# Nanobody mutations against a Pleurotus MIT domain-containing protein

The site on this MIT domain-containing protein from Pleurotus is a helical surface where aliphatic and aromatic side chains lie among polar and charged ones. A binder must cover the nonpolar patches without leaving neighboring polar groups buried and unpaired. All structures and binding effects described here are computed estimates that no experiment has tested.

Target sequence: MHGAEKGTLQQALSMAQEAVKLDTAKDSHGAVRAYIQSIKTLDTVIQRLTSSSQPDELQRVTSIRDTYIERVKLLSQRYSIPNEFNPQSQS

Starting nanobody: QVQLVESGGGLVQAGGSLRLSCAASGLTFSTYSLGWFRQAPGKEREFVAAILQDGSTQYADSVKGRFTISRDNSKNTQYLQMNSLKPEDTAVYYCAATKTLPPDDEEEYSYWGQGTQVTVSS

Backbone model:
């Protein structure tokens, strides 16, 4: 992994660590916002890893992103928070 | 079939140390968040420690500074090093794995071991 990708990955993971802290504190709206910011940043890392044929690191980063997406889906549905993973109230 | 198997439990004097291990078959730990929970007699199961997919860790306040969670992905195993043990650490310890969050919520864990007894005598 190159230095620029490493810096972007560290940025995404830092956002996610804040999201987990908010999630643990039951600030679901704050957690969802922070997870989504991390997911968007991880998508940039994934695009670069795909272009540079780094399959082991691609798998690791994709697994991390997928975990955040699943948490966003669960929280968003539970608390009716609209976003790209819950595009409108779904009761 | 997924199996998580704890080992390393036993009887130890207060102030002593134990290292718990949890080996997995049927899943690859490297893509999971891993946790330890414990249940003392007559009490609800409680969070002890977790190591997340990104390598960050969380600990219950009652064990911070005394317990260390780690993993060795090449052996598909996670560990809990328990130092400065107290009688109140007596419990059945369970390892667990999840691909969800947050890591301190037992309801988010999909796979569980059978547990190993730790008994700390005064």

Numbering is sequential along each chain and follows no antibody scheme.

In the starting design, CDR2 meets the target's Leu13, Gln17, Val20, Ser63 and Thr67, while CDR3 meets Val20, Asp23, Tyr35, Thr67, Tyr68 and Arg71. Each variant is built on and compared with the current lead, the best design up to that point.

## Gly55 to Asp

Gly55 to Asp in CDR2 improves predicted affinity for the target. Neither residue makes a steady target contact, so direct interactions do not explain the gain. This variant becomes the current lead.

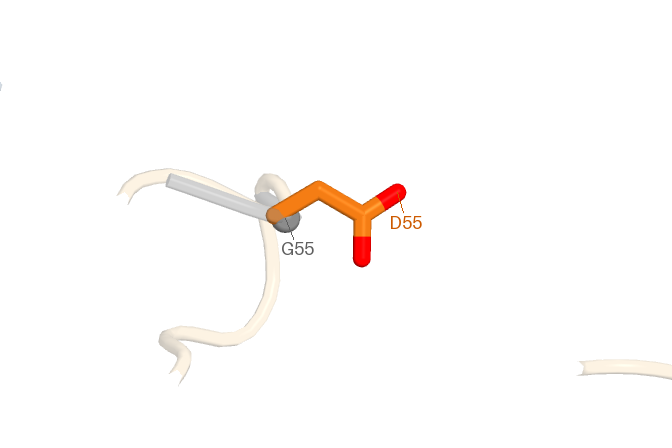
Gly55 to Asp, with the old residue in gray, the new one in orange and no target residue (blue in the close-ups) near enough to draw. In every panel, a dashed line is a polar contact in that particular model; only those that persist from model to model count as bonds in the text.

## Thr31 to Leu

Once Thr31 to Leu is added in CDR1, the binder is predicted to bind more tightly. The backbone hydrogen bond from Thr31 to the target's Ser63 disappears, and leucine makes no steady contact. The binder's Leu52, however, regains packing on the target's Val20, suggesting an indirect benefit. The mutation is carried forward.

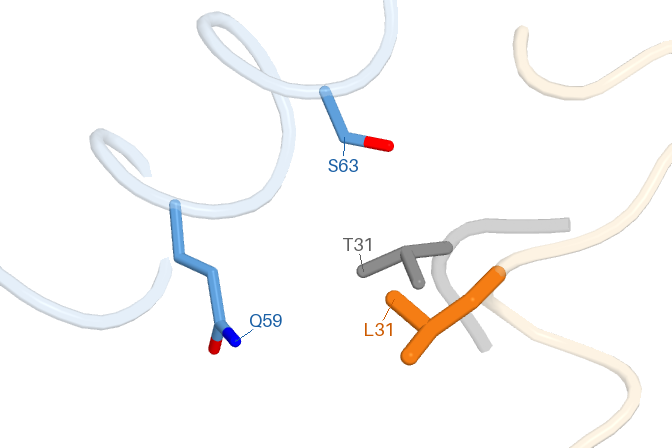
Thr31 to Leu, with target Gln59 and Ser63.

## Gln53 to Asp and Leu101 to Phe

Together, Gln53 to Asp and Leu101 to Phe make predicted binding far worse, and no reliable pose emerges. In the current lead, Gln53 in CDR2 rests against the target's Ile64 and Thr67 and hydrogen bonds to Thr67. Leu101 in CDR3 nestles among target Val20, Tyr35, Thr67, Tyr68 and Arg71, with a backbone hydrogen bond to Arg71. Either a short carboxylate beside Ile64 or a bulky ring in this cluster could be responsible. The lead is unchanged.

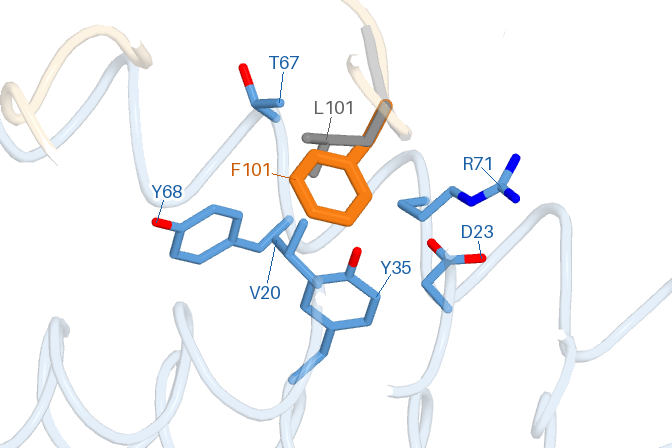
Leu101 to Phe laid onto the earlier pose, with target Val20, Asp23, Tyr35, Thr67, Tyr68 and Arg71.

## Thr100 to Trp

Introducing Thr100 to Trp in CDR3 sharply lowers predicted affinity. Threonine only grazes the target's Thr67, and the tryptophan variant has no dependable pose. A broad, rigid ring may be hard to accommodate here, and the mutation is dropped.

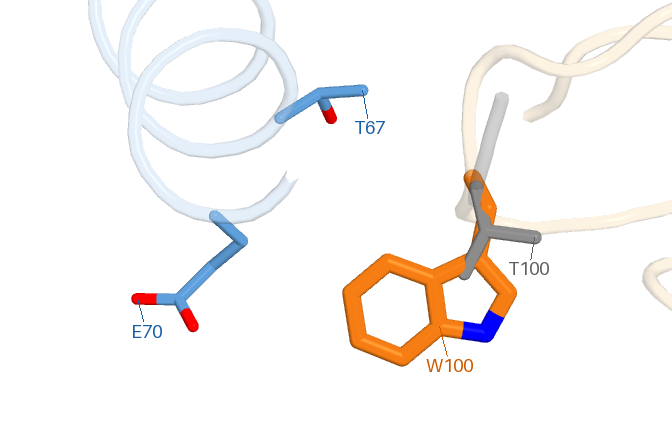
Thr100 to Trp laid onto the earlier pose, with target Thr67 and Glu70.

## Gln53 to Asn

Gln53 to Asn greatly weakens predicted affinity. The shorter amide keeps the hydrogen bond to the target's Thr67 and the contact with Ile64, but no longer packs against Thr67. The binder's Asp54 gains a hydrogen bond to target Tyr68, while Leu52 loses target Val20. Glutamine's extra methylene probably lets CDR2 hydrogen bond and pack well at once, so it stays.

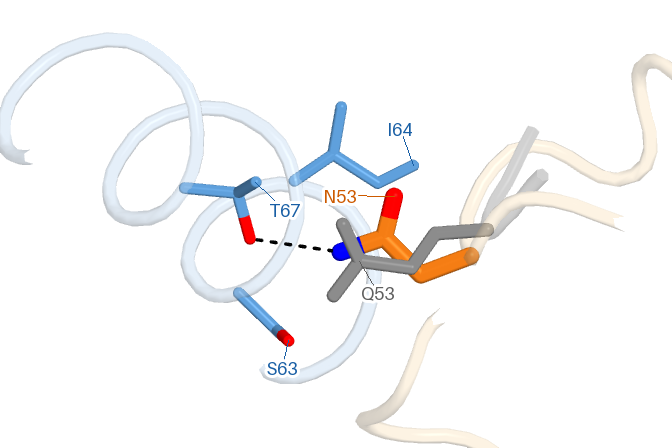
Gln53 to Asn, with target Ser63, Ile64 and Thr67.

## Pro102 to Gln

With Pro102 to Gln in CDR3, the binder is expected to bind far more loosely. Proline only brushes the target's Asp23, Thr24 and Arg71, yet the variant cannot be placed with confidence. The ring may help shape the loop, and the lead keeps it.

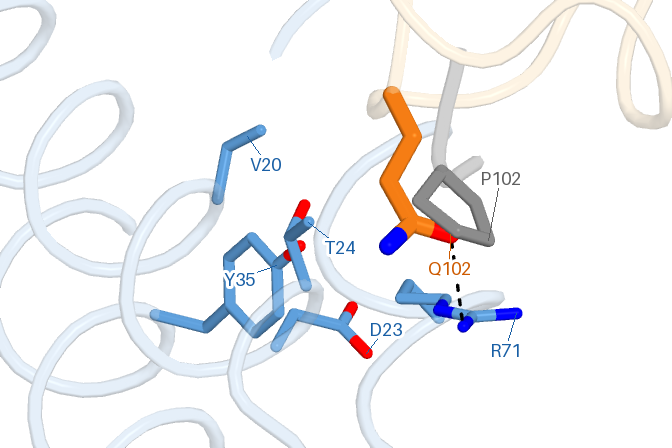
Pro102 to Gln, with target Val20, Asp23, Thr24, Tyr35 and Arg71.

## Gln53 to Pro and Leu101 to Pro

Gln53 to Pro with Leu101 to Pro makes modeled binding far worse and leaves the pose uncertain. Proline lacks glutamine's amide for the target's Thr67 and leucine's reach toward target Val20 and the tyrosines. It also constrains both loops. The two effects cannot be separated, and neither mutation is kept.

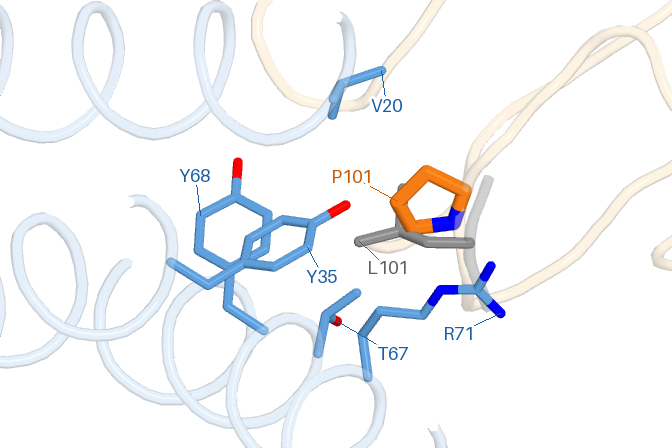
Leu101 to Pro, with target Val20, Tyr35, Thr67, Tyr68 and Arg71.

## Lys99 to Ser

Introducing Lys99 to Ser in CDR3 lowers predicted affinity substantially, with no reliable pose. Lysine makes only marginal contact with the target's Thr67 in the current lead, too little to explain the loss. It is retained.

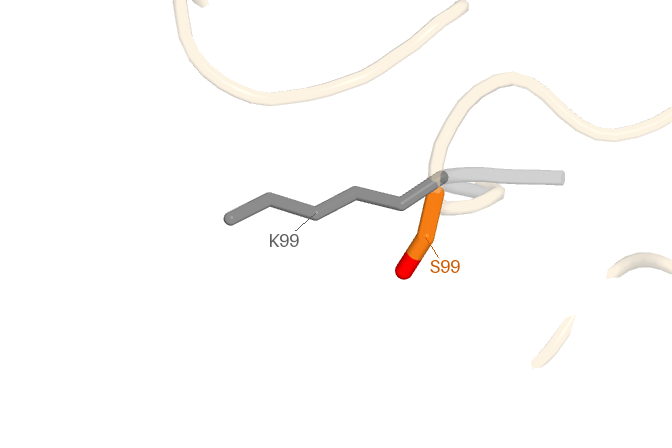
Lys99 to Ser laid onto the earlier pose, with no target residue near enough to draw.

## Pro102 to Glu

Pro102 to Glu leaves predicted affinity about as it is. The binder adopts a different pose, in which glutamate has no steady contact to replace proline's light touch on the target's Asp23, Thr24 and Arg71. Proline is thus not indispensable, although this result says little about whether glutamate suits the original pose. The current lead stands.

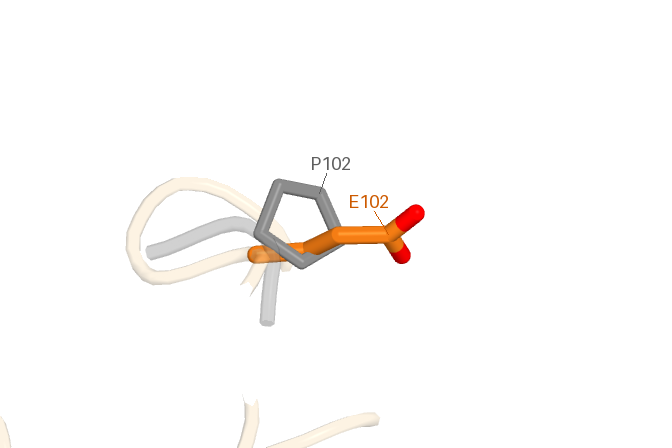
Pro102 to Glu, with the old binder laid onto the new pose and no target residue near enough to draw.

## Leu101 to Ile

Once Leu101 to Ile is made, the binder is predicted to bind more loosely. Isoleucine preserves packing on the target's Tyr35, Thr67, Tyr68 and Arg71, along with the backbone hydrogen bond, but both it and the binder's Pro103 lose target Val20. Branching closer to the backbone seems to leave that valine less well covered. Leucine stays.

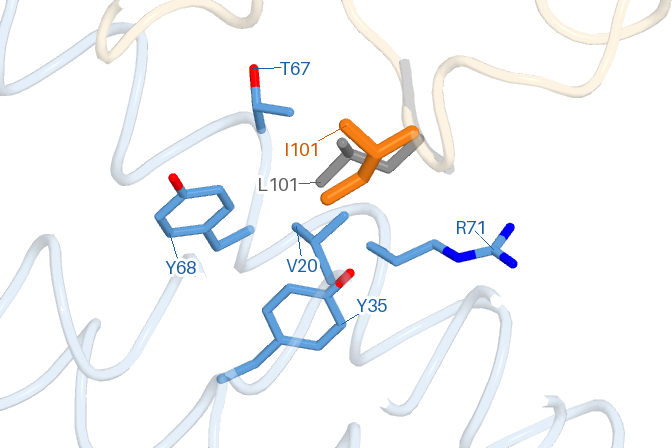
Leu101 to Ile, with target Val20, Tyr35, Thr67, Tyr68 and Arg71.

## Gln53 to Trp and Asp54 to Leu

Gln53 to Trp and Asp54 to Leu in CDR2 make predicted binding far worse, with no trustworthy pose. Asp54 lies against the target's Leu13, a plausible partner for leucine, while tryptophan may crowd target Ile64 and Thr67 where glutamine fits. Neither mutation can be blamed individually, and both are discarded.

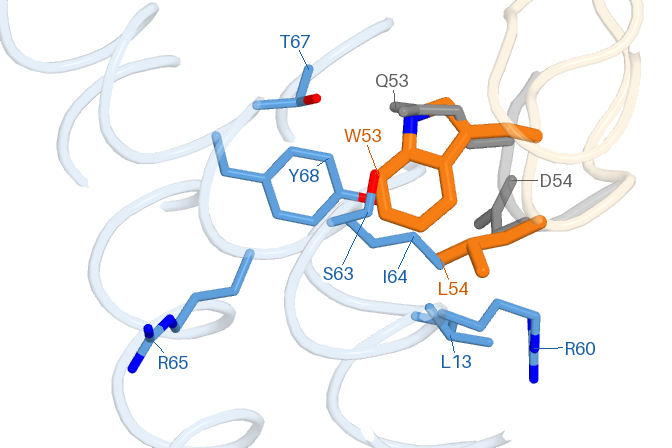
Gln53 to Trp and Asp54 to Leu laid onto the earlier pose, with target Leu13, Arg60, Ser63, Ile64, Arg65, Thr67 and Tyr68.

## Gln58 to Asn and Leu101 to Pro

Introducing Gln58 to Asn with Leu101 to Pro greatly lowers predicted affinity and leaves the pose unresolved. Gln58 in CDR2 only skims the target's Val20 and Thr24. Losing Leu101's extensive packing is the likelier cause, though this pair does not isolate it. The lead is unchanged.

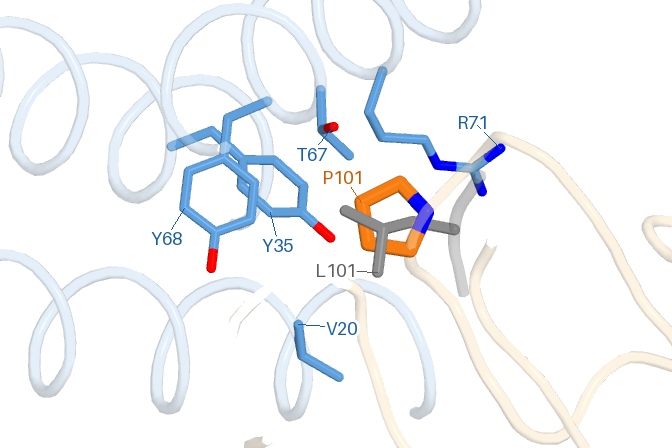
Leu101 to Pro, with target Val20, Tyr35, Thr67, Tyr68 and Arg71.

## Pro102 to Lys

Pro102 to Lys severely weakens predicted affinity and gives no dependable pose. Proline's faint contacts with the target's Asp23, Thr24 and Arg71 do not explain why lysine and glutamine fare so much worse than glutamate. None of the three is seen to preserve the original pose, and proline stays.

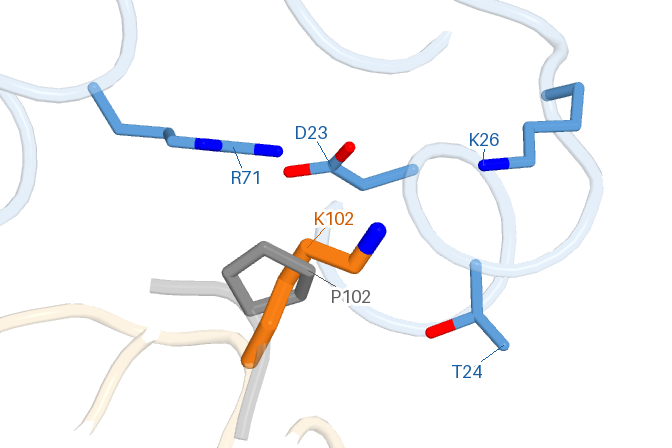
Pro102 to Lys, with target Asp23, Thr24, Lys26 and Arg71.

## Leu52 to Ile

With Leu52 to Ile in CDR2, the binder is expected to bind far more loosely, and its placement becomes uncertain. Leucine packs against the target's Val20. Since the isomers are similarly hydrophobic, shape probably matters, either at this contact or within the loop. The mutation is dropped.

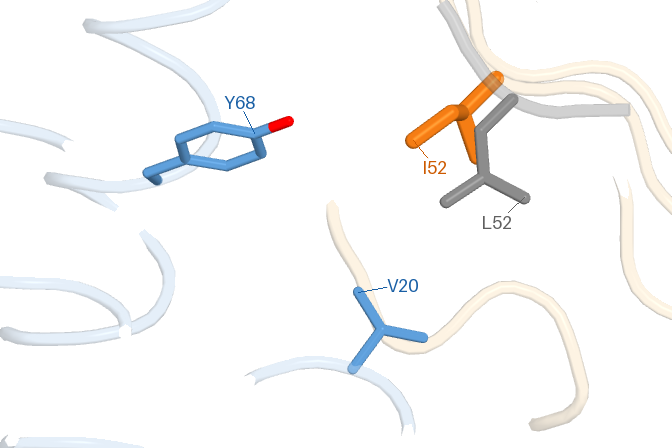
Leu52 to Ile, with target Val20 and Tyr68.

## Lys99 to Gln

Lys99 to Gln makes modeled binding far worse, without a reliable pose. Lysine's slight contact with the target's Thr67 again offers little explanation. Serine and glutamine both remove a positive charge, which may help organize CDR3. Lysine is kept.

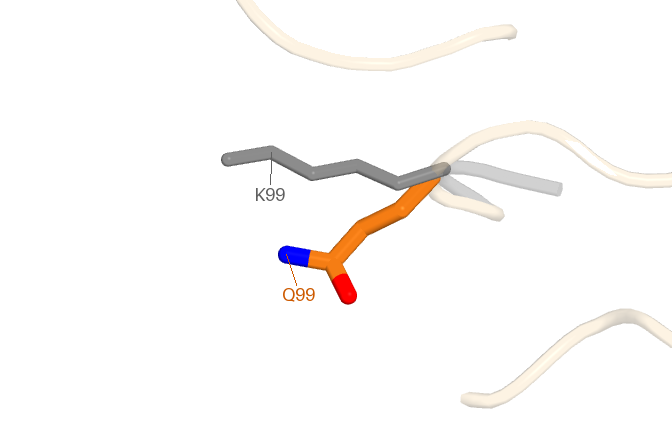
Lys99 to Gln laid onto the earlier pose, with no target residue near enough to draw.

## Leu101 to Asn

Introducing Leu101 to Asn sharply lowers predicted affinity, and no credible pose results. Asparagine resembles leucine in outline, but its polar amide is probably a poor match for the target's Val20 and the rings of Tyr35 and Tyr68. The lead keeps leucine.

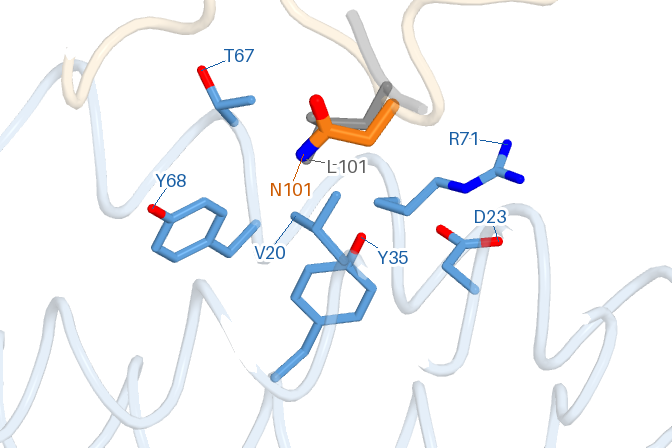
Leu101 to Asn, with target Val20, Asp23, Tyr35, Thr67, Tyr68 and Arg71.

## Thr100 to Arg and Ser110 to Asp

Thr100 to Arg with Ser110 to Asp, both in CDR3, greatly improves predicted affinity. Arginine only grazes the target's Thr67, as threonine does, and neither residue at position 110 makes steady target contact. The contacts do not explain the gain, and neither mutation can be credited alone. This variant becomes the current lead.

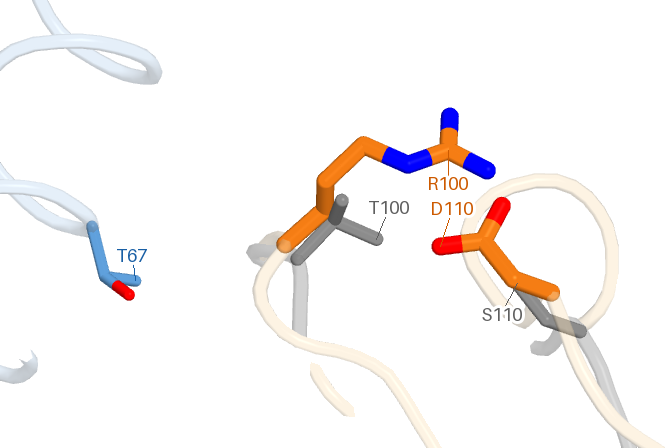
Thr100 to Arg and Ser110 to Asp, with target Thr67.

## The resulting design

The best design carries Thr31 to Leu, Gly55 to Asp, Thr100 to Arg and Ser110 to Asp. It is predicted to bind far better than the starting nanobody, with a confidently modeled interface. In this complex, Leu31 packs against the target's Gln59 and forms a backbone hydrogen bond to Ser63.

Final sequence: QVQLVESGGGLVQAGGSLRLSCAASGLTFSLYSLGWFRQAPGKEREFVAAILQDDSTQYADSVKGRFTISRDNSKNTQYLQMNSLKPEDTAVYYCAATKRLPPDDEEEYDYWGQGTQVTVSS

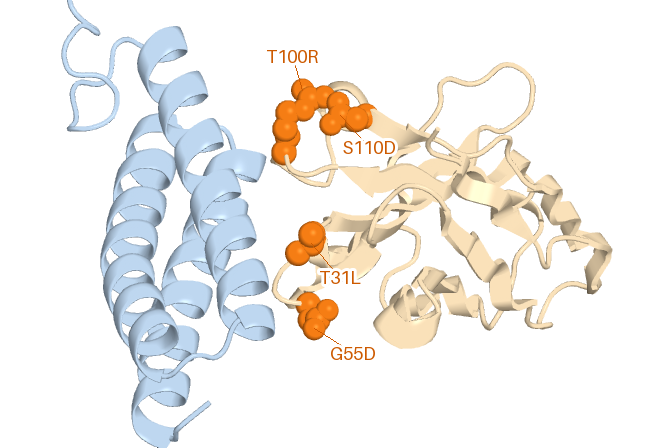
The final complex, with the target in pale blue, the binder in pale orange and the side chains that differ from the start as orange spheres.

## What the target wants from a binder

The predictions favor leucine at binder position 101, set among the target's Val20, Tyr35, Thr67, Tyr68 and Arg71, with Leu52 and Pro103 also covering Val20. At position 53 they favor glutamine, long enough to pack on target Ile64 and Thr67 while hydrogen bonding to Ser63 and Thr67. Around this core, Asp54 and Ser56 meet target Gln17, the Lys99 backbone bonds to target Thr67, and Glu108 forms a salt bridge with target Arg71, although only Lys99 among these is varied alone.

The predictions disfavor isoleucine at 52 or 101, asparagine at 53 or 101, serine or glutamine at 99, tryptophan at 100, and glutamine or lysine at 102. They favor preserving the core and seeking gains at its edges, as with Leu31, Asp55 and the Arg100 and Asp110 pair, while recognizing that lightly contacting positions can still be sensitive.